# Minibinder substitutions against a TNase-like domain

The target is a TNase-like domain-containing protein from Alphaproteobacteria, and the sequence used here may be a single domain of it.

Target sequence: MVLRIIYISLLLTTYVSADIKIRKQNDLYCYDGDTCYVTYKGKNDKVRLLELDTPEISNPKCEQEYALGIDARNFVNNLISEGVSIKFKTEYNRDFFGRILSYIIVDGENVSKKMVSNGLGVIYDRSNKKDWCE

Starting minibinder, 77 residues: MSELRRRLAEKAEEYRRRVEAGEDASFVSALRKLFDQFDANPSPEDRELQKEFMDLFQRYMSAPPEELAEAALEFLQ

Structure prediction before any mutation:
Amino acid sequence: MVLRIIYISLLLTTYVSADIKIRKQNDLYCYDGDTCYVTYKGKNDKVRLLELDTPEISNPKCEQEYALGIDARNFVNNLISEGVSIKFKTEYNRDFFGRILSYIIVDGENVSKKMVSNGLGVIYDRSNKKDWCE
Amino acid sequence: MSELRRRLAEKAEEYRRRVEAGEDASFVSALRKLFDQFDANPSPEDRELQKEFMDLFQRYMSAPPEELAEAALEFLQ
């Protein structure tokens, strides 16, 4: 069983992508830099951005983390609000919190990469946690 | 009452009126209009208000819009 799951993951050299295009910015809003709410086909859901970890707003360790978290939230939502084409590149998996694991692509640009290049997030790979309070 | 609380209350009333009128009252639209009022550099009191308001929205993510609107207005009294 466990080996079959690993086998399936390895067979898909890329994510099984379901391109969900959202043309209405009112259907997507990120409440922090790496977690968003989406309304799609009349259902509300949460999306966790893949390969991204941003400073916490709800439970920050310090004032700097909070301030950076607000900056990250504003940045990602400005990208969404100014975007013409918004697509999700998603796996079929949800995390333990029930959030859809997905990339978000705005006008052909990977949001996670854009956030990292602007200093508003780091690449998340499970083994590294950034301390935003240094 | 803080300025943030006043601004949130105005937007929550607007949301309730849209719900009552049968207009577009999606959860994400409400989030955007309300959370865009948050201060980038709030007082300690307003930071706690923002955190509690965010938690309220998470609790009502799957609730009918009428229940979300009522809960938001009661919280902001």

The site spans two neighboring parts of the target. One is built around strands carrying L28, Y29, Y31, Y37, V38, T39 and N44 to K46, with Q25 to D27 alongside. The other comprises a loop from I57 to C62 and a helical stretch that includes E63, Y66, A67, I70 and R73. The binder faces them with its second and third helices and the adjoining loops.

All structures and binding effects described here are computed, and none has been measured. Each mutant carries one substitution in the binder and is compared with the template, meaning the best design up to that point.

## 1. M61K

M61K is predicted to impair binding severely. In the template, binder M61 sits in a loop after helix 3, lies against target Y37 and K46, and hydrogen bonds through its backbone to target N44. The lysine mutant cannot be placed reliably on the target, so there are no new contacts to interpret. Replacing a hydrophobic side chain with a positive one next to target K46 may both weaken the packing and add repulsion.

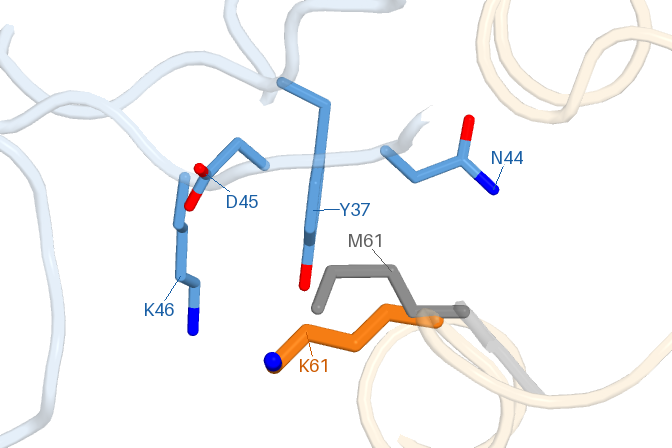
M61K beside target Y37, N44, D45 and K46, with the old side chain in gray, the new one in orange and target residues in blue. In every panel, a dashed line is a polar contact in that particular model; a bond that most other predictions lack is treated as absent in the text.

## 2. D36A

D36A leaves predicted binding about the same. Binder D36, in helix 2, hydrogen bonds to target Y29, whereas alanine makes no consistent contact with the target. Elsewhere, binder M61 picks up a contact with target D45. The hydrogen bond appears dispensable, perhaps because water can satisfy the tyrosine about as well. The template keeps D36.

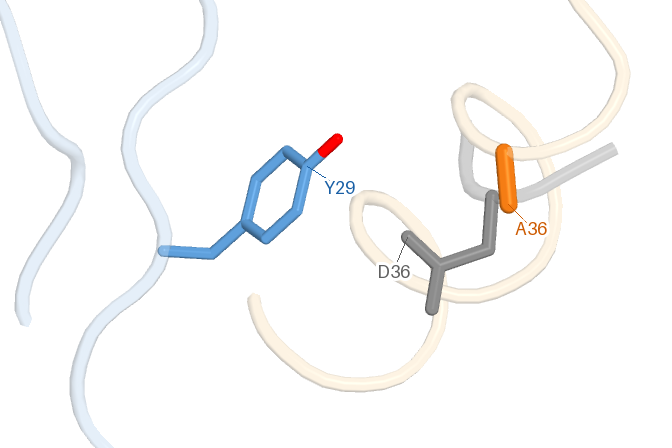
D36A shown with target Y29.

## 3. D36L

With D36L, the mutant comes out behind in the prediction. The aspartate that bonds to target Y29 is gone, and the model no longer settles on a dependable binding arrangement. Since alanine gives up the same bond at no evident cost, the likelier problem is the leucine itself. A larger, branched hydrophobic group may not suit this spot, though no contacts are available to confirm that.

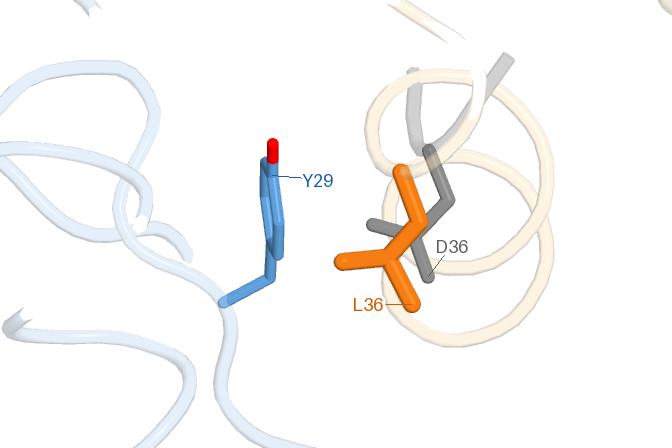
D36L next to target Y29.

## 4. R32K

R32K makes no clear difference to predicted binding. From helix 2, binder R32 hydrogen bonds to the backbone of target Q25 and L28 and rests against target Y29. Lysine keeps only the contact with Y29. A long, positively charged side chain lying against the ring may be enough here, without arginine's extra hydrogen bonds. R32 stays in the template.

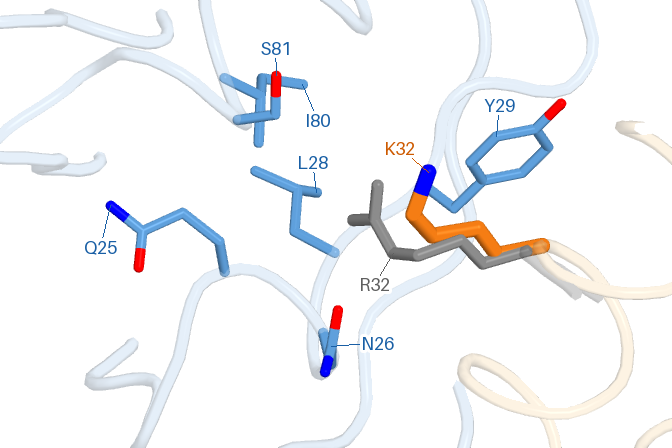
R32K with target Q25, N26, L28, Y29, I80 and S81.

## 5. V28P

V28P is predicted to improve binding. Binder V28, near the start of helix 2, nestles among target N26 to Y29 and Y37 to T39. Proline keeps most of these contacts but not those with N26 and Y37. Nearby, two binder loop residues form new hydrogen bonds, D24 to target N26 and S26 to the backbone of that same residue.

Proline is often well accommodated in the first turn of a helix, where its lack of an amide hydrogen costs little. Its rigid ring may fill the hollow while positioning the preceding loop against the target. This mutant becomes the template.

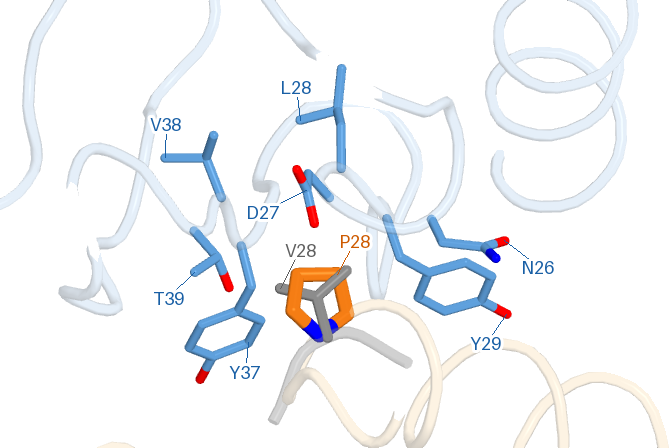
V28P among target N26, D27, L28, Y29, Y37, V38 and T39.

## 6. M61A

The M61A mutant falls behind in the prediction. Alanine in this binder loop retains the contact with target Y37 and the backbone hydrogen bond to target N44, but it does not reach target K46 as methionine does. Farther away, binder D24 loses its bond to target N26, and binder P42 leaves target Y66.

Taken with the lysine mutant, this suggests that the position needs both length and an uncharged, hydrophobic surface. The backbone bond alone does not preserve the template's predicted binding.

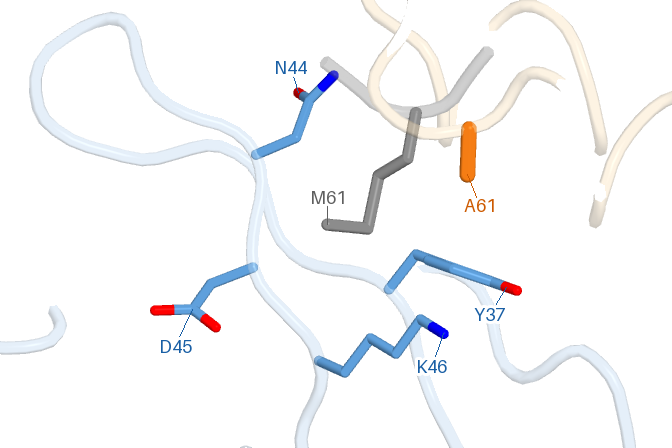
M61A with target Y37, N44, D45 and K46.

## 7. Q58D

Q58D comes out ahead in the prediction. Binder Q58, in helix 3, hydrogen bonds to target Y31 and K46 and also leans on Y31. Aspartate gives up Y31, hydrogen bonds to target Y37 and forms a salt bridge with K46. Binder M54 gains a contact with Y37 as well.

The benefit plausibly comes from giving the target's lysine an oppositely charged partner, with a tyrosine hydroxyl close enough to share the carboxylate. D58 joins P28 in the template.

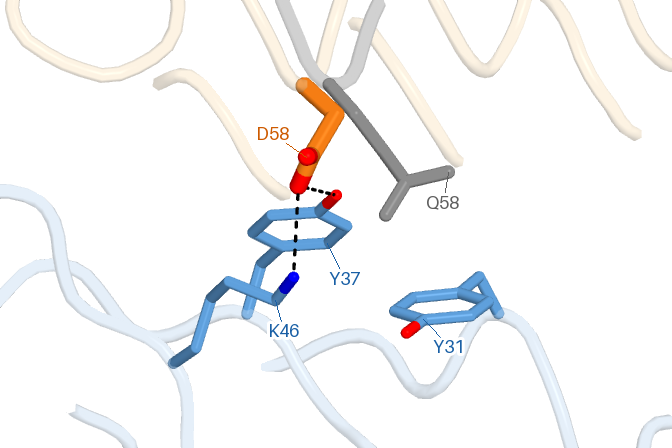
Q58D beside target Y31, Y37 and K46.

## 8. P28V

P28V, which restores the starting residue in helix 2, is predicted to impair binding. Valine touches target N26 and Y37, which the template's proline does not, and loses target T39. Binder S26 no longer bonds to the backbone of target N26, and binder M54 loses its contact with Y37.

The preference for proline therefore holds with D58 present. The S26 bond arrives with proline and leaves with valine, supporting the idea that the ring helps arrange the adjacent loop.

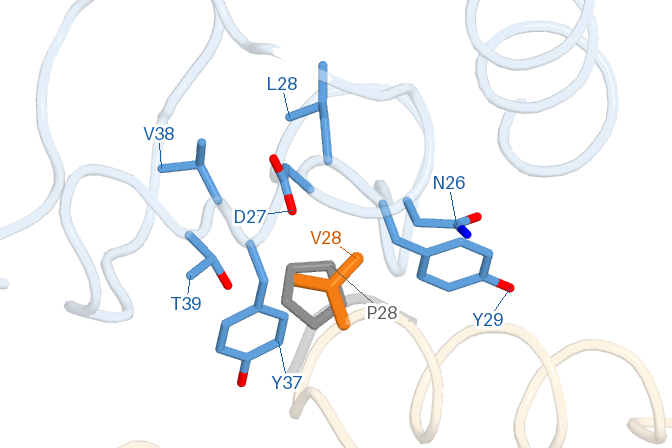
P28V among target N26 to Y29 and Y37 to T39.

## 9. P28N

P28N lands far behind in the prediction. In place of proline's nonpolar contacts, asparagine hydrogen bonds to target T39 and to the backbone of target N26, D27 and Y37, while still touching L28 and Y29. The binder loses the bonds from S26 to target N26 and from K51 to target N59, along with the contact between M54 and target Y37.

New hydrogen bonds do not guarantee a better interface. Burying an amide means stripping away its water, and these bonds may repay neither that cost nor the loss of proline's rigidity.

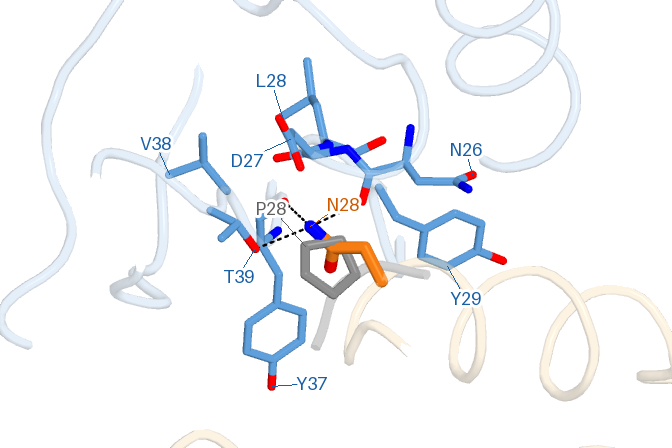
P28N with target N26 to Y29 and Y37 to T39.

## 10. P28A

For P28A, the prediction is impaired binding. Alanine still touches target D27 and L28 and makes a backbone hydrogen bond to target T39, but it lacks proline's contacts with Y29 and V38. Binder M54 again loses target Y37.

The bond from binder S26 survives here, so it cannot be the whole reason proline is preferred. A methyl group probably leaves the hollow underfilled. The template retains P28.

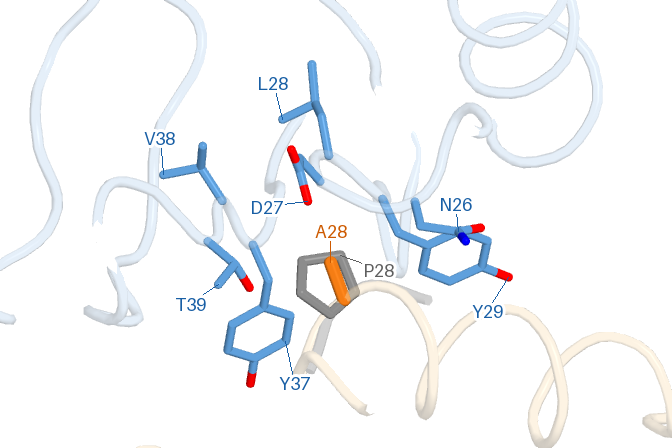
P28A shown against target N26 to Y29 and Y37 to T39.

## 11. Q50D

Q50D is predicted to improve binding. In the current template, binder Q50 in helix 3 only grazes target Y66. Aspartate both contacts and hydrogen bonds to target Y31 and Y66, and it forms a salt bridge with target R73. Binder A40 now meets target A67 and I70, and binder K51 meets target S58, while the salt bridge between binder R47 and target E63 disappears.

As at binder position 58, a short acidic side chain finds a positive partner with tyrosine nearby. That pairing likely helps seat the binder against the target's helical stretch. D50 is carried forward.

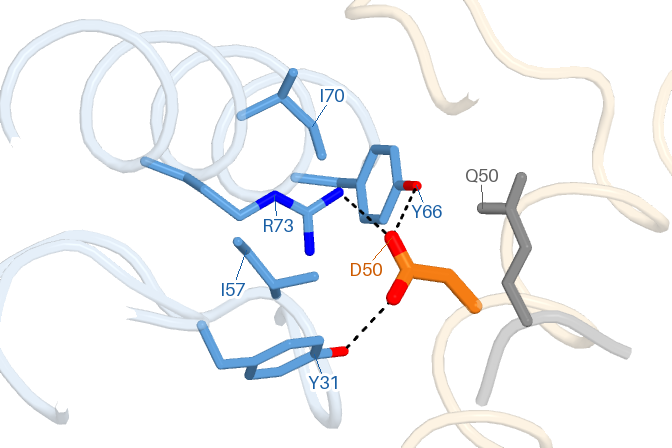
Q50D with target Y31, I57, Y66, I70 and R73.

## 12. A40P

A40P puts the mutant behind in the prediction. Binder A40 lies in the loop between helices 2 and 3, against target A67 and I70. Proline touches the same pair, and the salt bridge from binder R47 to target E63 returns. These contacts do not account for the decline. One possibility is that proline restricts the backbone in a way this loop accommodates poorly.

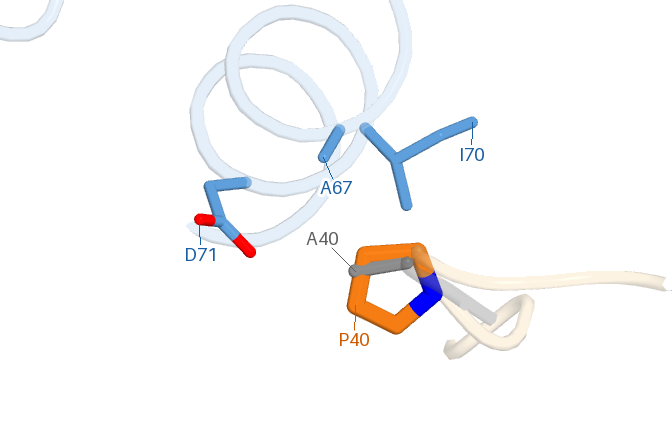
A40P near target A67, I70 and D71.

## 13. P42L

P42L is predicted to impair binding by a wide margin. Binder P42, in the same loop, rests on target Y66, but leucine hardly reaches it. Binder D50 also stops packing against Y66, and binder F35 loses its contact with target R73. The salt bridge between binder R47 and target E63 reappears without rescuing the mutant.

Proline rings pack well against aromatic ones and also stiffen loops. Leucine may give up both advantages, loosening the neighboring contacts.

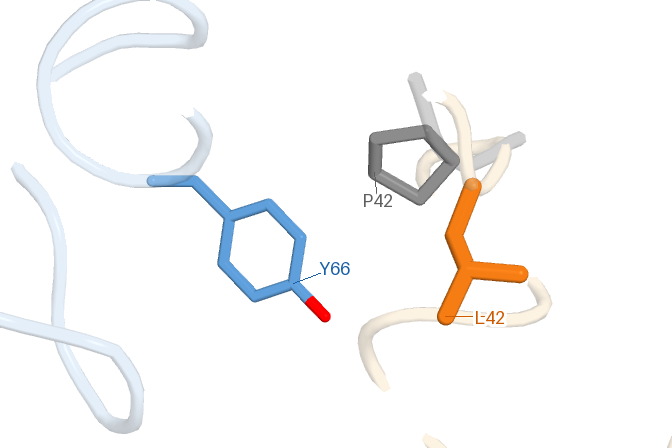
P42L beside target Y66.

## 14. P28W

The prediction places P28W well behind the template. Tryptophan touches only target Y29 and Y37, abandoning proline's contacts with D27, L28, V38 and T39. Its helix 2 neighbors are affected too: binder F27 loses target Y37 and N44, and binder L31 loses Y37. Binder F57 and D58 gain packing against Y37, and binder R47 pairs with target E63.

The indole is probably too large for the hollow and pushes this end of helix 2 away from the strands. The template is unchanged.

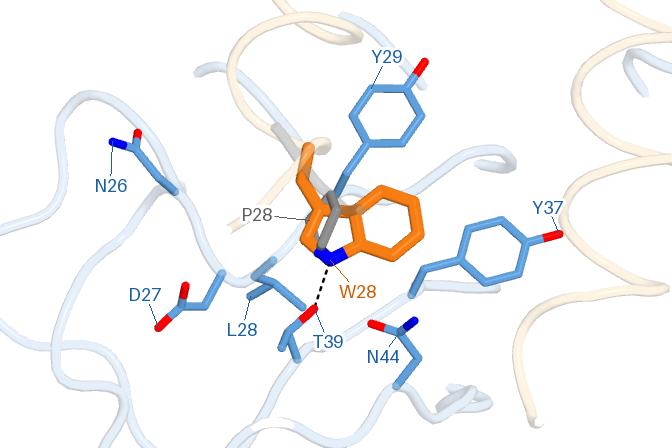
P28W with target N26 to Y29, Y37, T39 and N44.

## 15. L31F

L31F is predicted to impair binding sharply. Binder L31, in helix 2, sits against target Y29 and Y37. Phenylalanine keeps both and extends to target Y31, while binder D50 loses its packing against that tyrosine.

An aromatic side chain can look like a natural partner for a tyrosine cluster, but space here may be tight. The rigid ring could crowd the cluster and disturb how the two binder helices sit on it.

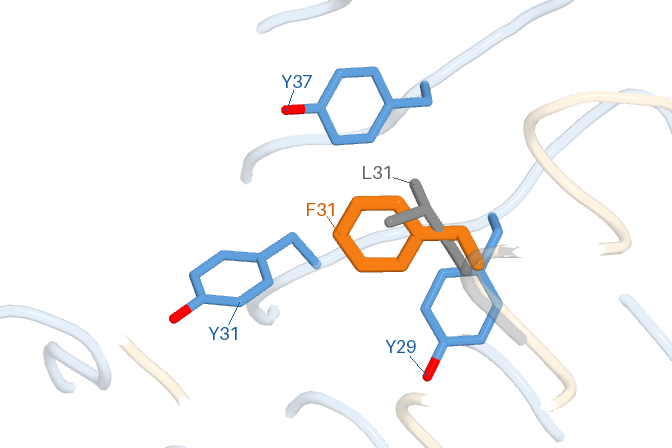
L31F among target Y29, Y31 and Y37.

## 16. L31A

With L31A, the mutant moves ahead in the prediction. Despite its size, alanine touches target Y29 and Y37 just as leucine does. Along helix 2, binder P28 gains target Y37, F35 makes a backbone hydrogen bond to target R73, and D36 bonds to target Y29. In helix 3, D50 loses its hydrogen bond and packing with target Y31, and M54 loses Y37.

Alanine, leucine and phenylalanine rank in order of increasing size, suggesting that less bulk lets helix 2 settle closer to the target. A31 enters the template.

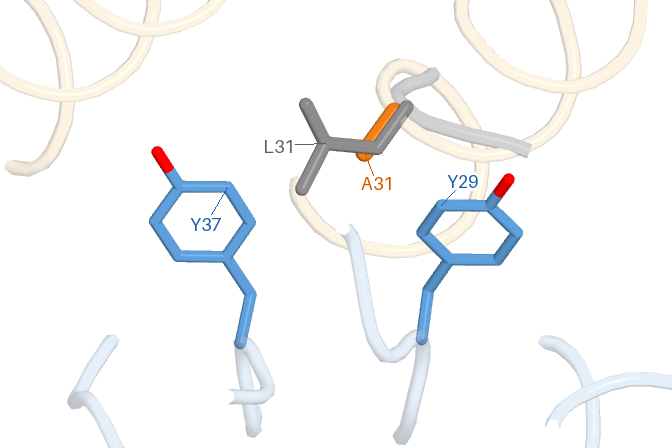
L31A with target Y29 and Y37.

## 17. R47P

R47P comes out far behind in the prediction. Binder R47, in helix 3, lies against target Y66. Proline keeps that contact and adds target P60, but the binder as a whole shifts on the target. Binder F35 loses its backbone bond to target R73, D36 its bond to target Y29, and A40 its contact with target A67.

Proline may distort the early part of helix 3, with effects that spread back to helix 2. The template's R47 has no salt bridge with target E63, so losing that pairing is not the cause. R47 is retained.

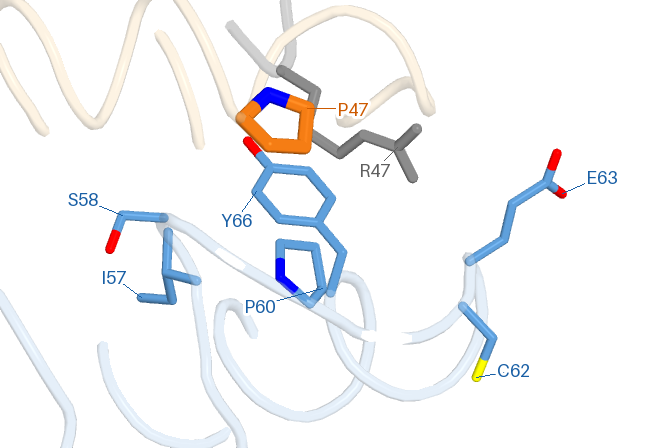
R47P near target I57, S58, P60, C62, E63 and Y66.

## The best design

The best design is the template from mutant 16, carrying V28P, L31A, Q50D and Q58D. It comes out far ahead of the starting design in the prediction, and its interface is modelled with confidence.

Final sequence: MSELRRRLAEKAEEYRRRVEAGEDASFPSAARKLFDQFDANPSPEDRELDKEFMDLFDRYMSAPPEELAEAALEFLQ

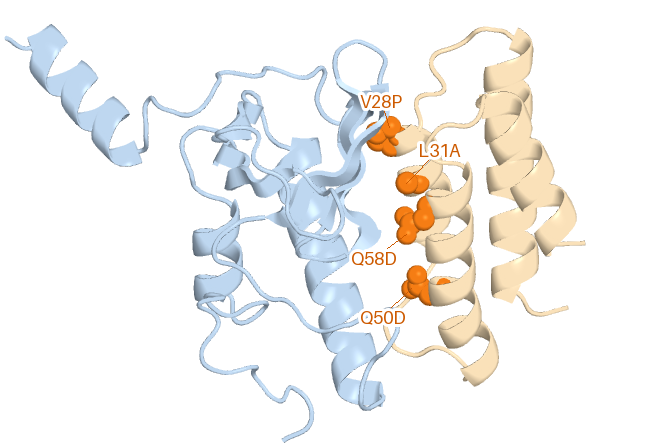
The final complex, with the target in pale blue, the binder in pale orange and side chains that differ from the start as orange spheres.

## What the predictions favor for this target

Against the target's strands, the predictions favor a close fit from helix 2. Binder position 28 does best with proline, which is compact, nonpolar and rigid, while position 31 does best with alanine against target Y29 and Y37. Binder F27, F35, M54 and F57 supply further packing around the tyrosines, although these positions are untested. At binder position 61, a long uncharged methionine is preferred across target Y37 and K46.

The favored charges are aspartates in helix 3. Binder D50 pairs with target R73 and Y66, and binder D58 with target K46 and Y37. Along the target's helical stretch, the predictions support keeping binder A40 against A67 and I70, and binder P42 and R47 against Y66. The side-chain hydrogen bonds of binder R32 and D36 appear less important, since lysine and alanine, respectively, are tolerated.

The binder substitutions to avoid are large aromatics at 28 or 31, a polar amide or an undersized side chain at 28, lysine or alanine at 61, leucine at 36 or 42, and proline at 40 or 47. Overall, the predictions favor side chains sized to the available space and acids placed beside the target's basic residues, and added contacts alone are a poor guide.